# Substitutions in a minibinder against a bacterial response regulator domain

The target is a bacterial protein containing a response regulatory domain, and the sequence used here may represent that domain alone. The binding site is a largely helical surface bordered by loops. Isoleucine, leucine, methionine and proline side chains form a hydrophobic patch, with acidic residues, lysines and amides around it.

Target sequence: MAQNKYFSVMLIDDNEIDNLINQKMIEASKISDNIFIHSGAKSAIEFLRNIEKLGDIADQVLPELIFLDIDMPLMDGFQFLDLFDQLDEKTKSKCNIVMLTSSINPQDISRSQNYSYVKKYVNKPLTQKNLSLLEI

The binder is an 88-residue miniprotein with three helices, of which the first two face the target.

Starting binder sequence: MESEEELKEVLEEFKKLVEKLAEEKSEIIKKEPPEKRRELLIKAREYAKSQILVLEEGNPEFEKIAEDFIKKELDKFFEEYEKSLNKQ

This is the structural model for those sequences.
């Protein structure tokens, strides 16, 4: 059991049922005591920008792990990544992104490799098994 | 899930979320003709069942709890909800 605990995590998915299930799996796996849930990419980006304004204490609040759904209306997961790329370098180095999908797509996997902070590509839903296999 | 009690608590929370979402979408669904309403509710019901299967994690004891929940709570809710929509 290498490194299984993160200070905080974030879920970004427009599907409220997926968010509930994934939240319960994260809680059951005990990988973090602090879970931020966002139903869309815009609110998640605004939240991260607000954390950056906290200055010295931002590191204490920034999610170490972000689960990001690809297929969201209005602003999809790749559009989120483009905005995330504009954040401070400290934020981008602290936050590790795990892309979530309902089905594996080789083109999405290839595209996600263009973003250094995207560490994993995982099928939904999160399970205790795939959470235990994260080594980020 | 670490226990059957934890699973039952999550299923109760799941039920409340389904009920909330159904209430929020009632006016949108009512605008459709009855055959389209049935199609939409079948899709929602099947999706909800698929997510419940995630919660059981292949545990035989959890499987029984999930099946009972589906038959006694989820299926009944969707049937009554559809009837409620069709009255108007």
């Amino acid at each position: 059991m290498a490194q299984n605990k993160y200070f905080s995590v974030m879920l970004i998915d427009d599907n409220e049922i997926d968010n509930l299930i994934n939240q319960k799996m994260i809680e059951a796996s005990k990988i973090s005591d602090n879970i931020f849930i966002h139903s869309g990419a815009k609110s998640a980006i605004e939240f991260l920008r607000n954390i950056e304004k906290l200055g010295d204490i931002a590191d204490q609040v920034l999610p170490e792990l972000i689960f990001l759904d690809i297929d969201m209306p209005l602003m999809d997961g790749f559009q989120f990544l483009d905005l995330f790329d504009q954040l401070d370098e400290k934020t981008k180095s602290k936050c590790n992104i795990v892309m979530l999908t309902s089905s594996i797509n080789p083109q999405d996997i290839s595209r996600s490799q263009n973003y250094s902070y995207v560490k994993k590509y995982v099928n939904k839903p999160l399970t205790q098994k795939n959470l235990s296999l994260l080594e980020i | 899930m670490e226990s059957e009690e934890e699973l039952k608590e999550v299923l109760e929370e799941f039920k409340k979320l389904v009920e909330k979402l159904a209430e929020e979408k009632s006016e949108i669904i009512k605008k459709e003709p009855p055959e389209k309403r049935r199609e939409l509710l079948i899709k929602a019901r099947e999706y909800a069942k698929s997510q419940i299967l995630v919660l059981e994690e292949g545990n035989p004891e959890f499987e029984k709890i999930a099946e009972d929940f589906i038959k006694k709570e989820l299926d009944k809710f969707f049937e009554e909800y559809e009837k409620s929509l069709n009255k108007q």

No experiment stands behind the structures or binding outcomes described here; all are computed predictions. Each variant is compared with the parent sequence, meaning the best design up to that point.

## 1. L55S

L55S is expected to reduce affinity. Leu55, on binder helix 2, rests against target Ile21 in the hydrophobic patch. Serine is shorter and polar, so it probably leaves that isoleucine poorly covered. The variant has no reliable modelled placement on the target, and leucine stays.

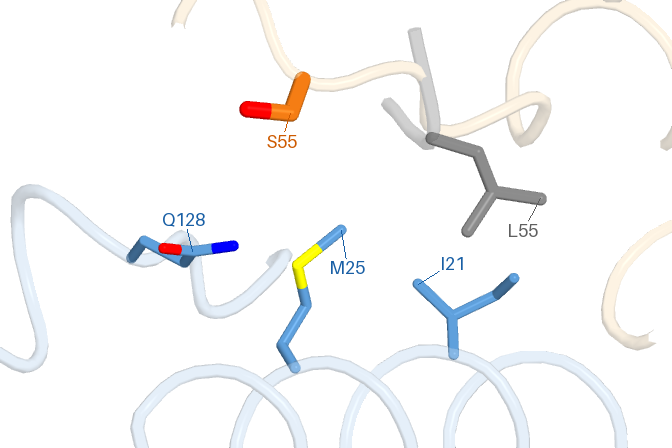
L55S overlaid on the parent's pose near target Ile21, Met25 and Gln128, with the old side chain gray, the new one orange and target residues blue. These views use one predicted model apiece and draw its polar contacts as dashes; the text follows the consensus of the predictions, so the two can differ.

## 2. E2D

E2D is predicted to be neutral. Glu2, in the binder's N-terminal loop, forms a salt bridge with target Lys30. Aspartate keeps the charge but is one methylene shorter, and it only grazes the lysine. A close ion pair at this edge may be worth little, as is common where water competes for both charges. The parent sequence is unchanged.

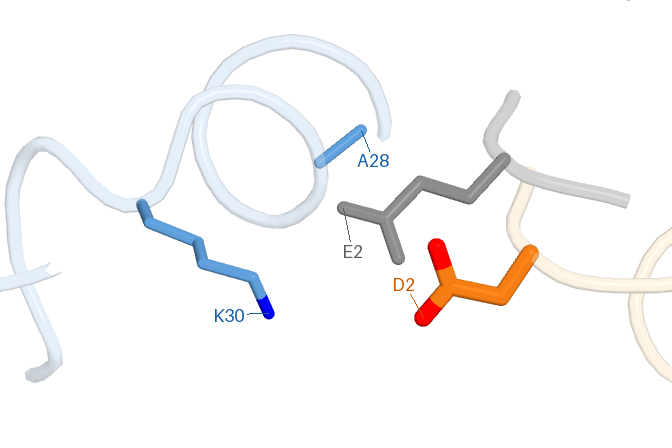
E2D with target Ala28 and Lys30.

## 3. M1T

M1T gives a poorer predicted binder. The binder's Met1 makes only glancing contact with target Lys24, Ala28 and Gln128, yet with the short, branched threonine the complex cannot be modelled with confidence. Such light contacts do not readily explain the loss. Methionine is retained.

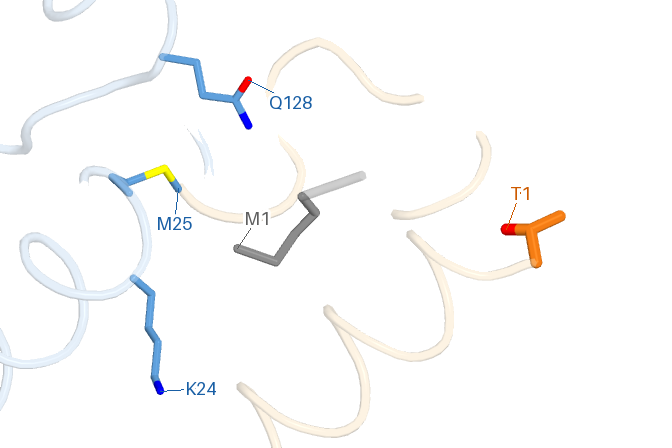
M1T superposed on the parent's pose, with target Lys24, Met25 and Gln128.

## 4. Y47N

Y47N is predicted to be deleterious. Tyr47 reaches from binder helix 2 to hydrogen-bond with target Asp18. Asparagine can also donate a hydrogen bond, but it probably cannot span the same distance, and it has no ring to offer for packing. The variant's binding geometry is uncertain, and the substitution is dropped.

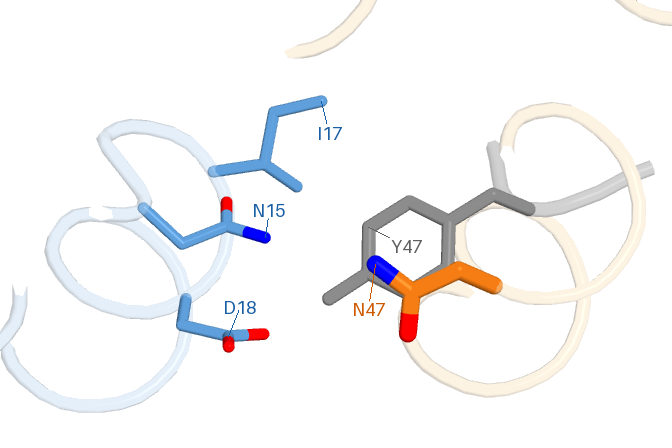
Y47N beside target Asn15, Ile17 and Asp18.

## 5. E13K+V54N

Together, E13K+V54N are expected to reduce affinity. Glu13 on binder helix 1 lies against target Leu20 and pairs with target Lys24, while Val54 on binder helix 2 sits among target Ile21, Met25 and Pro125. The double variant finds no convincing placement. One substitution would bring two positive charges together, and the other would put an amide on a nonpolar surface. Either or both could be responsible, and neither is kept.

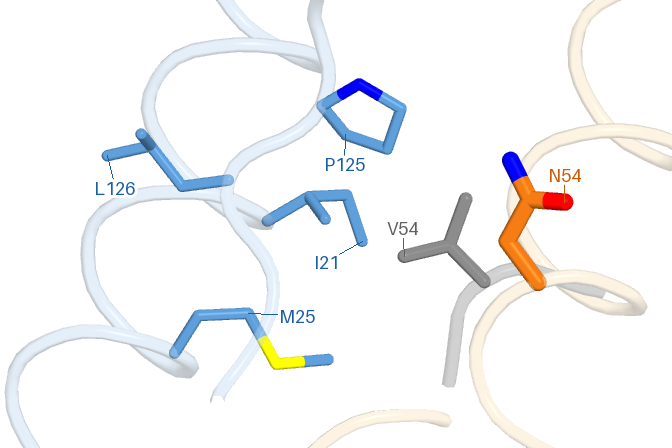
V54N overlaid on the parent's pose, with target Ile21, Met25, Pro125 and Leu126.

## 6. E57K

The E57K variant is a poorer predicted binder. Glu57, in the loop after binder helix 2, leans on target Met25 and hydrogen-bonds to target Gln128. Lysine reverses the charge and replaces a hydrogen-bond acceptor with a donor, which may suit this corner less well, although the modelled complex is too uncertain to show it. Glutamate remains.

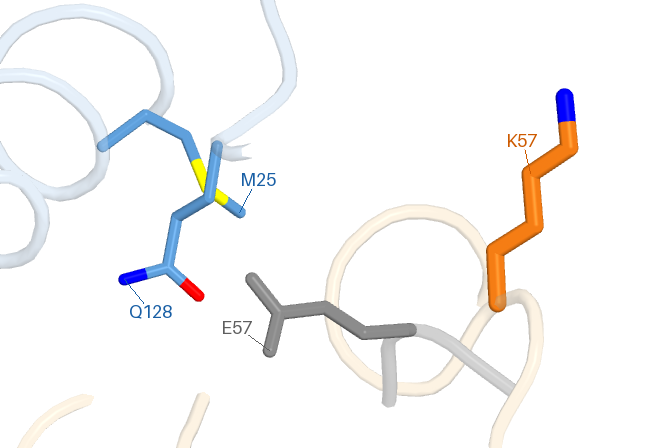
E57K with target Met25 and Gln128.

## 7. K20F

K20F is predicted to be deleterious. Lys20 on binder helix 1 makes a salt bridge with target Glu16. Phenylalanine cannot pair with a carboxylate, so the likely cost is an acidic group left facing a bulky nonpolar ring. No dependable binding mode emerges, and the parent sequence keeps its lysine.

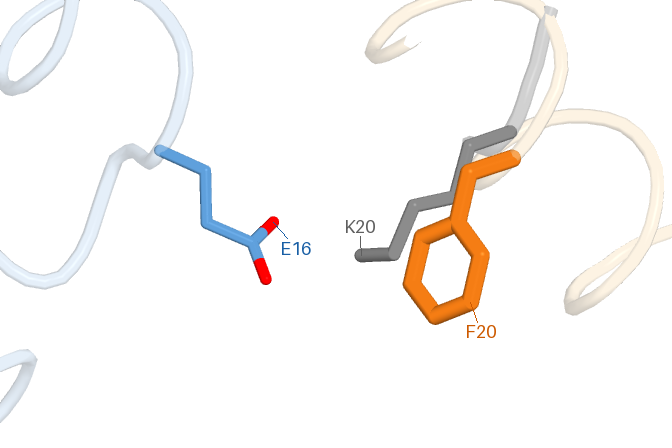
K20F beside target Glu16.

## 8. L21E

L21E is expected to enhance affinity greatly. Leu21 on binder helix 1 contacts target Ile17. Glutamate preserves that contact and adds a hydrogen bond to target Asn15. The position seems to lie at the border of the hydrophobic patch, where methylene groups can cover the isoleucine while a polar tip reaches the neighbouring amide.

Contacts shift elsewhere too. Binder Glu6 replaces binder Glu13 as the salt-bridge partner of target Lys24, and binder Val10 and Tyr47 gain packing against target Leu20 and Lys124, respectively. Meanwhile, binder Phe14 loses its contact with target Leu20, as does binder Gln51 with target Ile17. The gain may therefore reflect a resettling of the interface as well as the new hydrogen bond. This variant becomes the parent sequence.

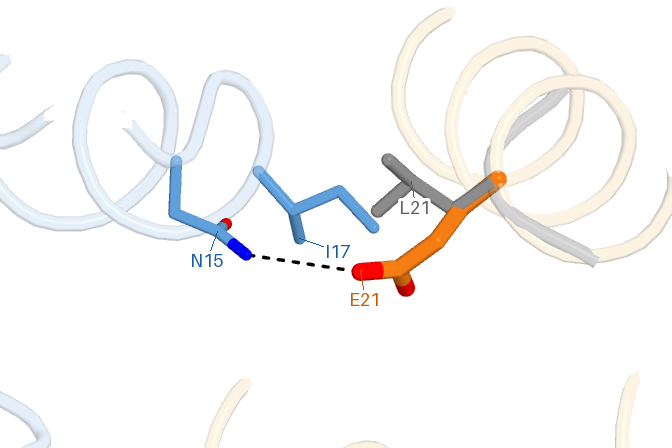
L21E with target Asn15 and Ile17, the earlier binder superposed on the new pose.

## 9. S50R+K87S

The pair S50R+K87S is predicted to be beneficial. Ser50 on binder helix 2 just brushes target Pro125, and arginine makes similarly light contact with target Lys124 and Pro125. Position 87, on binder helix 3, has no persistent contact with the target as either lysine or serine. These contacts offer no clear explanation, and the gain cannot be assigned to either substitution alone. Both are carried forward.

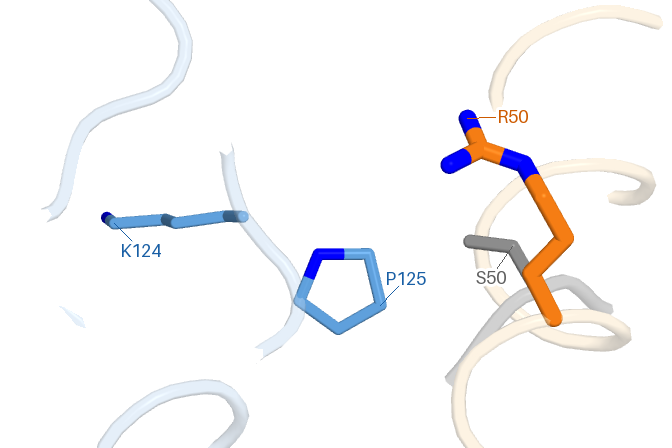
S50R near target Lys124 and Pro125.

## 10. E21N

E21N makes a poorer predicted binder. Binder Glu21 hydrogen-bonds to target Asn15 and packs against target Ile17, whereas asparagine loses the bond and scarcely reaches the isoleucine. Polarity alone is apparently insufficient here, and glutamate's length, its charge or both may matter. Glu21 is kept.

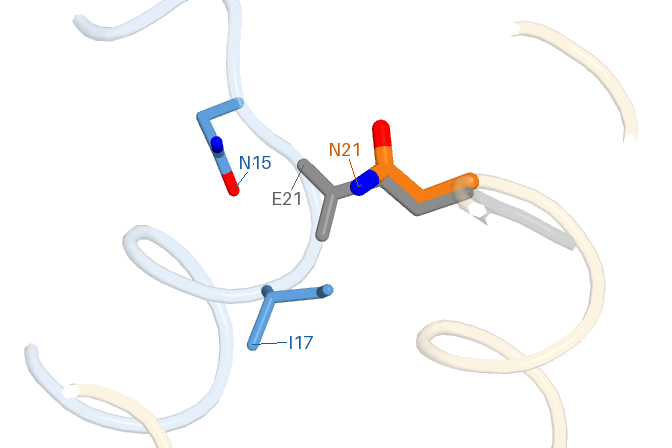
E21N with target Asn15 and Ile17.

## 11. E57G

E57G is expected to reduce affinity. In the current parent sequence, binder Glu57 only skims target Met25, Thr127 and Gln128, and glycine holds no lasting contact at all. Elsewhere, binder Glu24 comes close to the like-charged target Glu16. Since the lost contacts are so light, greater loop flexibility or a small shift of the binder may contribute. The substitution is not adopted.

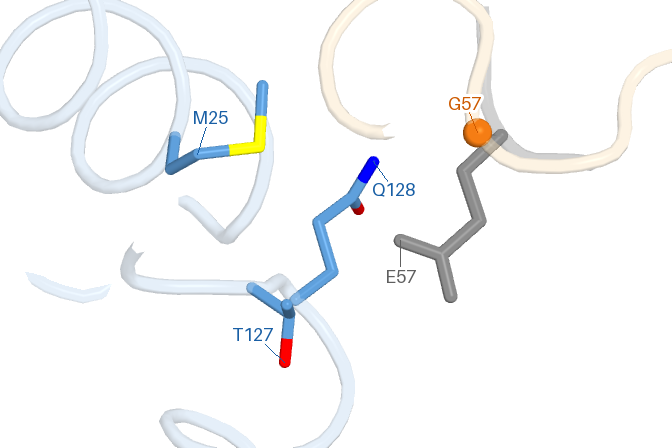
E57G near target Met25, Thr127 and Gln128.

## 12. L17K

L17K is predicted to be strongly deleterious. Leu17 on binder helix 1 nestles against target Glu16, Ile17 and Leu20, and with lysine there the binder has no trustworthy placement. Although target Glu16 could in principle pair with a lysine, that apparently does not compensate for losing leucine's fit and bringing a charge against two hydrophobic side chains. Leucine stays.

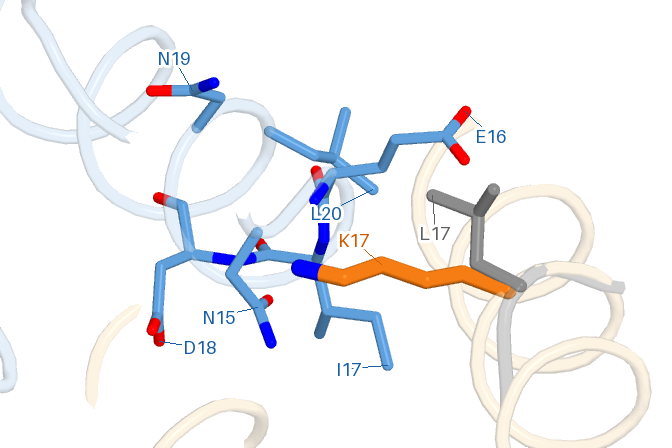
L17K overlaid on the parent's pose, with target Asn15, Glu16, Ile17, Asp18, Asn19 and Leu20.

## 13. E57P

With E57P, the design is a far poorer predicted binder. Binder Glu57 has only marginal contact with target Met25, Thr127 and Gln128, yet proline leaves the whole binding mode in doubt. Proline restricts the backbone and lacks an amide hydrogen, so it may distort the turn out of helix 2. Alongside the lysine and glycine variants, this suggests that both side-chain chemistry and loop shape count here. The parent sequence stands.

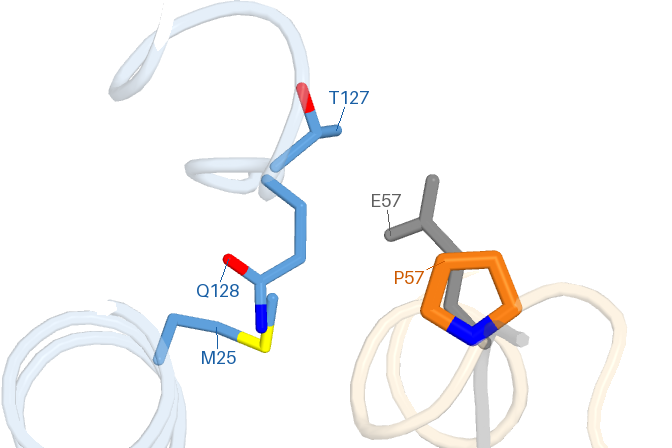
E57P superposed on the parent's pose, with target Met25, Thr127 and Gln128.

## 14. E21Y

E21Y is expected to reduce affinity. Tyrosine at binder position 21 still contacts target Ile17, but it exchanges the hydrogen bond to target Asn15 for one to the backbone of target Glu16, against which it also packs. On binder helix 2, Tyr47 loses its contact with target Lys124, and Gln51 loses a hydrogen bond that it makes to target Asp18 in the parent. Accommodating the ring plausibly costs more across the interface than it gains locally. Glutamate is retained.

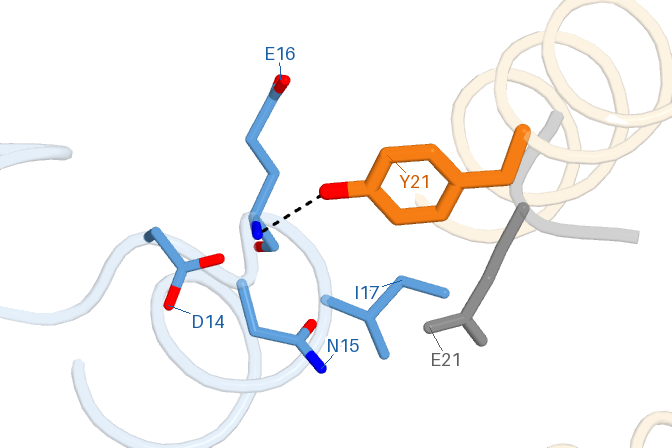
E21Y among target Asp14, Asn15, Glu16 and Ile17.

## 15. V18L

V18L yields a better predicted binder. Val18 on binder helix 1 hardly reaches target Ile17, while the longer leucine packs against it, with no other contacts gained or lost. It probably extends the hydrophobic cover that binder Phe14 and Leu17 already give this isoleucine. Leucine's greater preference for helices may help as well. V18L joins the parent sequence.

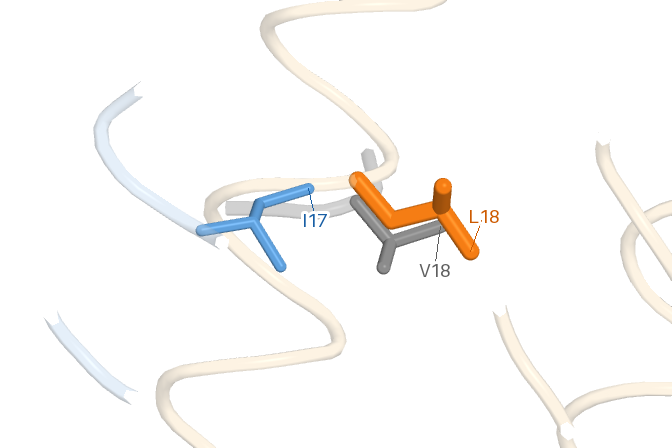
V18L beside target Ile17.

## 16. V54F

V54F is expected to reduce affinity sharply. Val54 on binder helix 2 now sits against target Met25 and Pro125. Phenylalanine keeps the proline contact but meets target Thr127 instead of the methionine, and binder Glu57 loses the hydrogen bond it makes in this parent to the backbone of target Gln128. The ring appears too large for valine's place and may displace the adjoining binder loop. Valine remains.

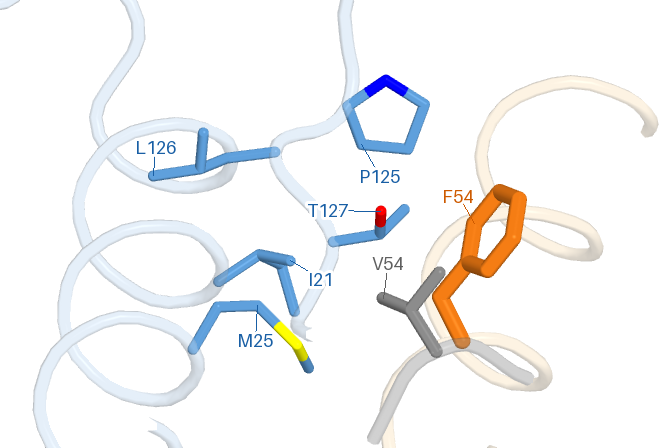
V54F with target Ile21, Met25, Pro125, Leu126 and Thr127.

## 17. L17F

L17F produces a much poorer predicted binder. Binder Leu17 fits against target Glu16, Ile17 and Leu20, whereas the phenylalanine variant cannot be positioned reliably. Because phenylalanine is also hydrophobic, the result points to a requirement for shape, with a broad, rigid ring unable to stand in for a branched aliphatic chain. The substitution is discarded.

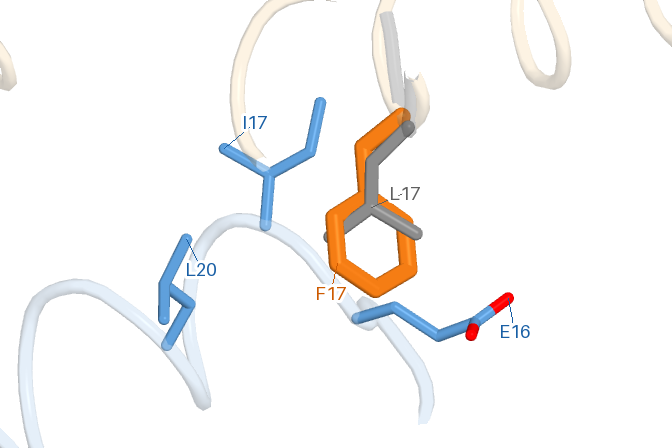
L17F overlaid on the parent's pose, with target Glu16, Ile17 and Leu20.

## 18. E6K

E6K is predicted to be highly deleterious. Glu6 on binder helix 1 forms a salt bridge with target Lys24, though it also lies near the like-charged target Glu27. Lysine might seem able to pair with that glutamate, but it makes no stable target contact, and the bridge from binder Glu2 to target Lys30 disappears too. This end of the binder seems to need negative charge opposite the target's lysines. Glu6 is kept.

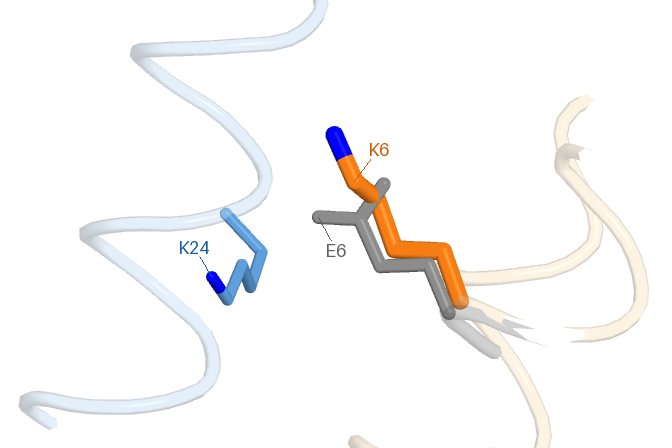
E6K with target Lys24.

## 19. L17Y+L55W

L17Y+L55W is expected to reduce affinity severely. In the parent sequence, binder Leu17 contacts target Glu16, Ile17 and Leu20, and binder Leu55 contacts target Ile21. With large aromatics on both helices, no credible complex emerges, perhaps because they crowd the hydrophobic patch. L17F suggests that tyrosine alone could account for the loss, so the effect of tryptophan remains unknown. Neither substitution is carried forward.

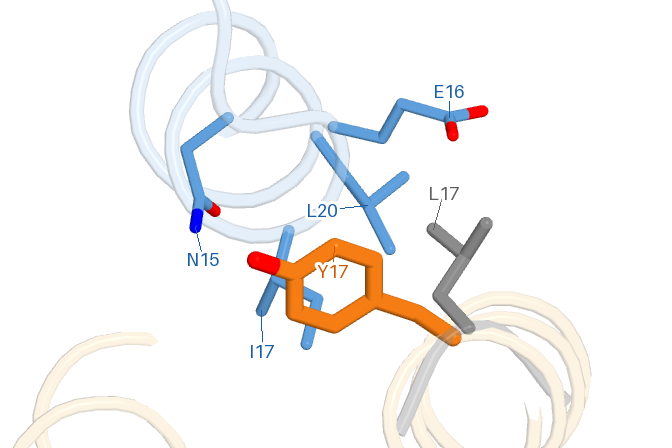
L17Y superposed on the parent's pose, with target Asn15, Glu16, Ile17 and Leu20.

## The resulting design and what the target favors

The best design carries V18L+L21E+S50R+K87S. It is a far better predicted binder than the starting sequence, and its interface is modelled with confidence.

Final binder sequence: MESEEELKEVLEEFKKLLEKEAEEKSEIIKKEPPEKRRELLIKAREYAKRQILVLEEGNPEFEKIAEDFIKKELDKFFEEYEKSLNSQ

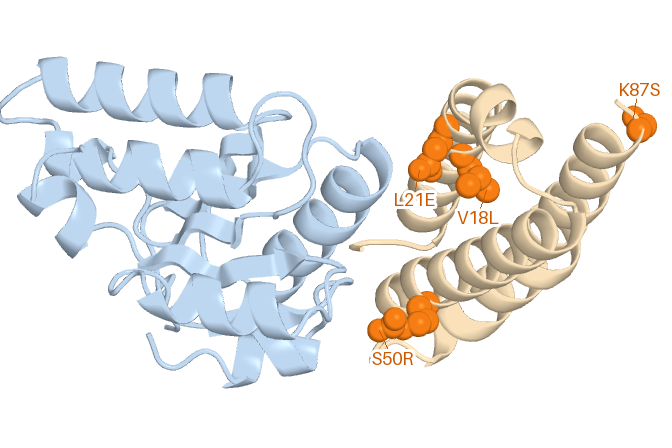
The whole final complex, with the target pale blue, the binder pale orange and side chains that differ from the start as orange spheres.

The predictions favor a closely fitted hydrophobic core. On binder helix 1, Val10, Phe14, Leu17 and Leu18 together cover target Ile17, Leu20 and Ile21. On binder helix 2, Val54 and Leu55 cover target Ile21, Met25 and Pro125. Size appears to matter as much as hydrophobicity: binder position 18 prefers leucine to valine, but positions 17 and 54 fare much worse with phenylalanine. Leucine at 17 and 55 and valine at 54 are the best of the residues tried.

Around that core, the models favor complementary charges and polar groups with enough reach. Binder Glu6 pairs with target Lys24, binder Lys20 pairs with target Glu16, and binder Tyr47 and Gln51 hydrogen-bond to target Asp18. Binder position 2 accepts either acidic residue. At binder position 21, glutamate is preferred to leucine, asparagine and tyrosine, although its contacts with target Asn15 and Ile17 are not among the steady ones in the final model, so they may be only part of the reason. The binder's Met1 and Glu57 are worth keeping despite their variable contacts, while its Arg50 and Ser87 are supported only as a pair.

On the binder, the predictions argue against polar or charged side chains in the core, aromatic rings at positions 17 and 54, and the loss of complementary charge at 6 or 20. They also disfavor trading Tyr47 for a short amide, or placing lysine, glycine or proline at 57.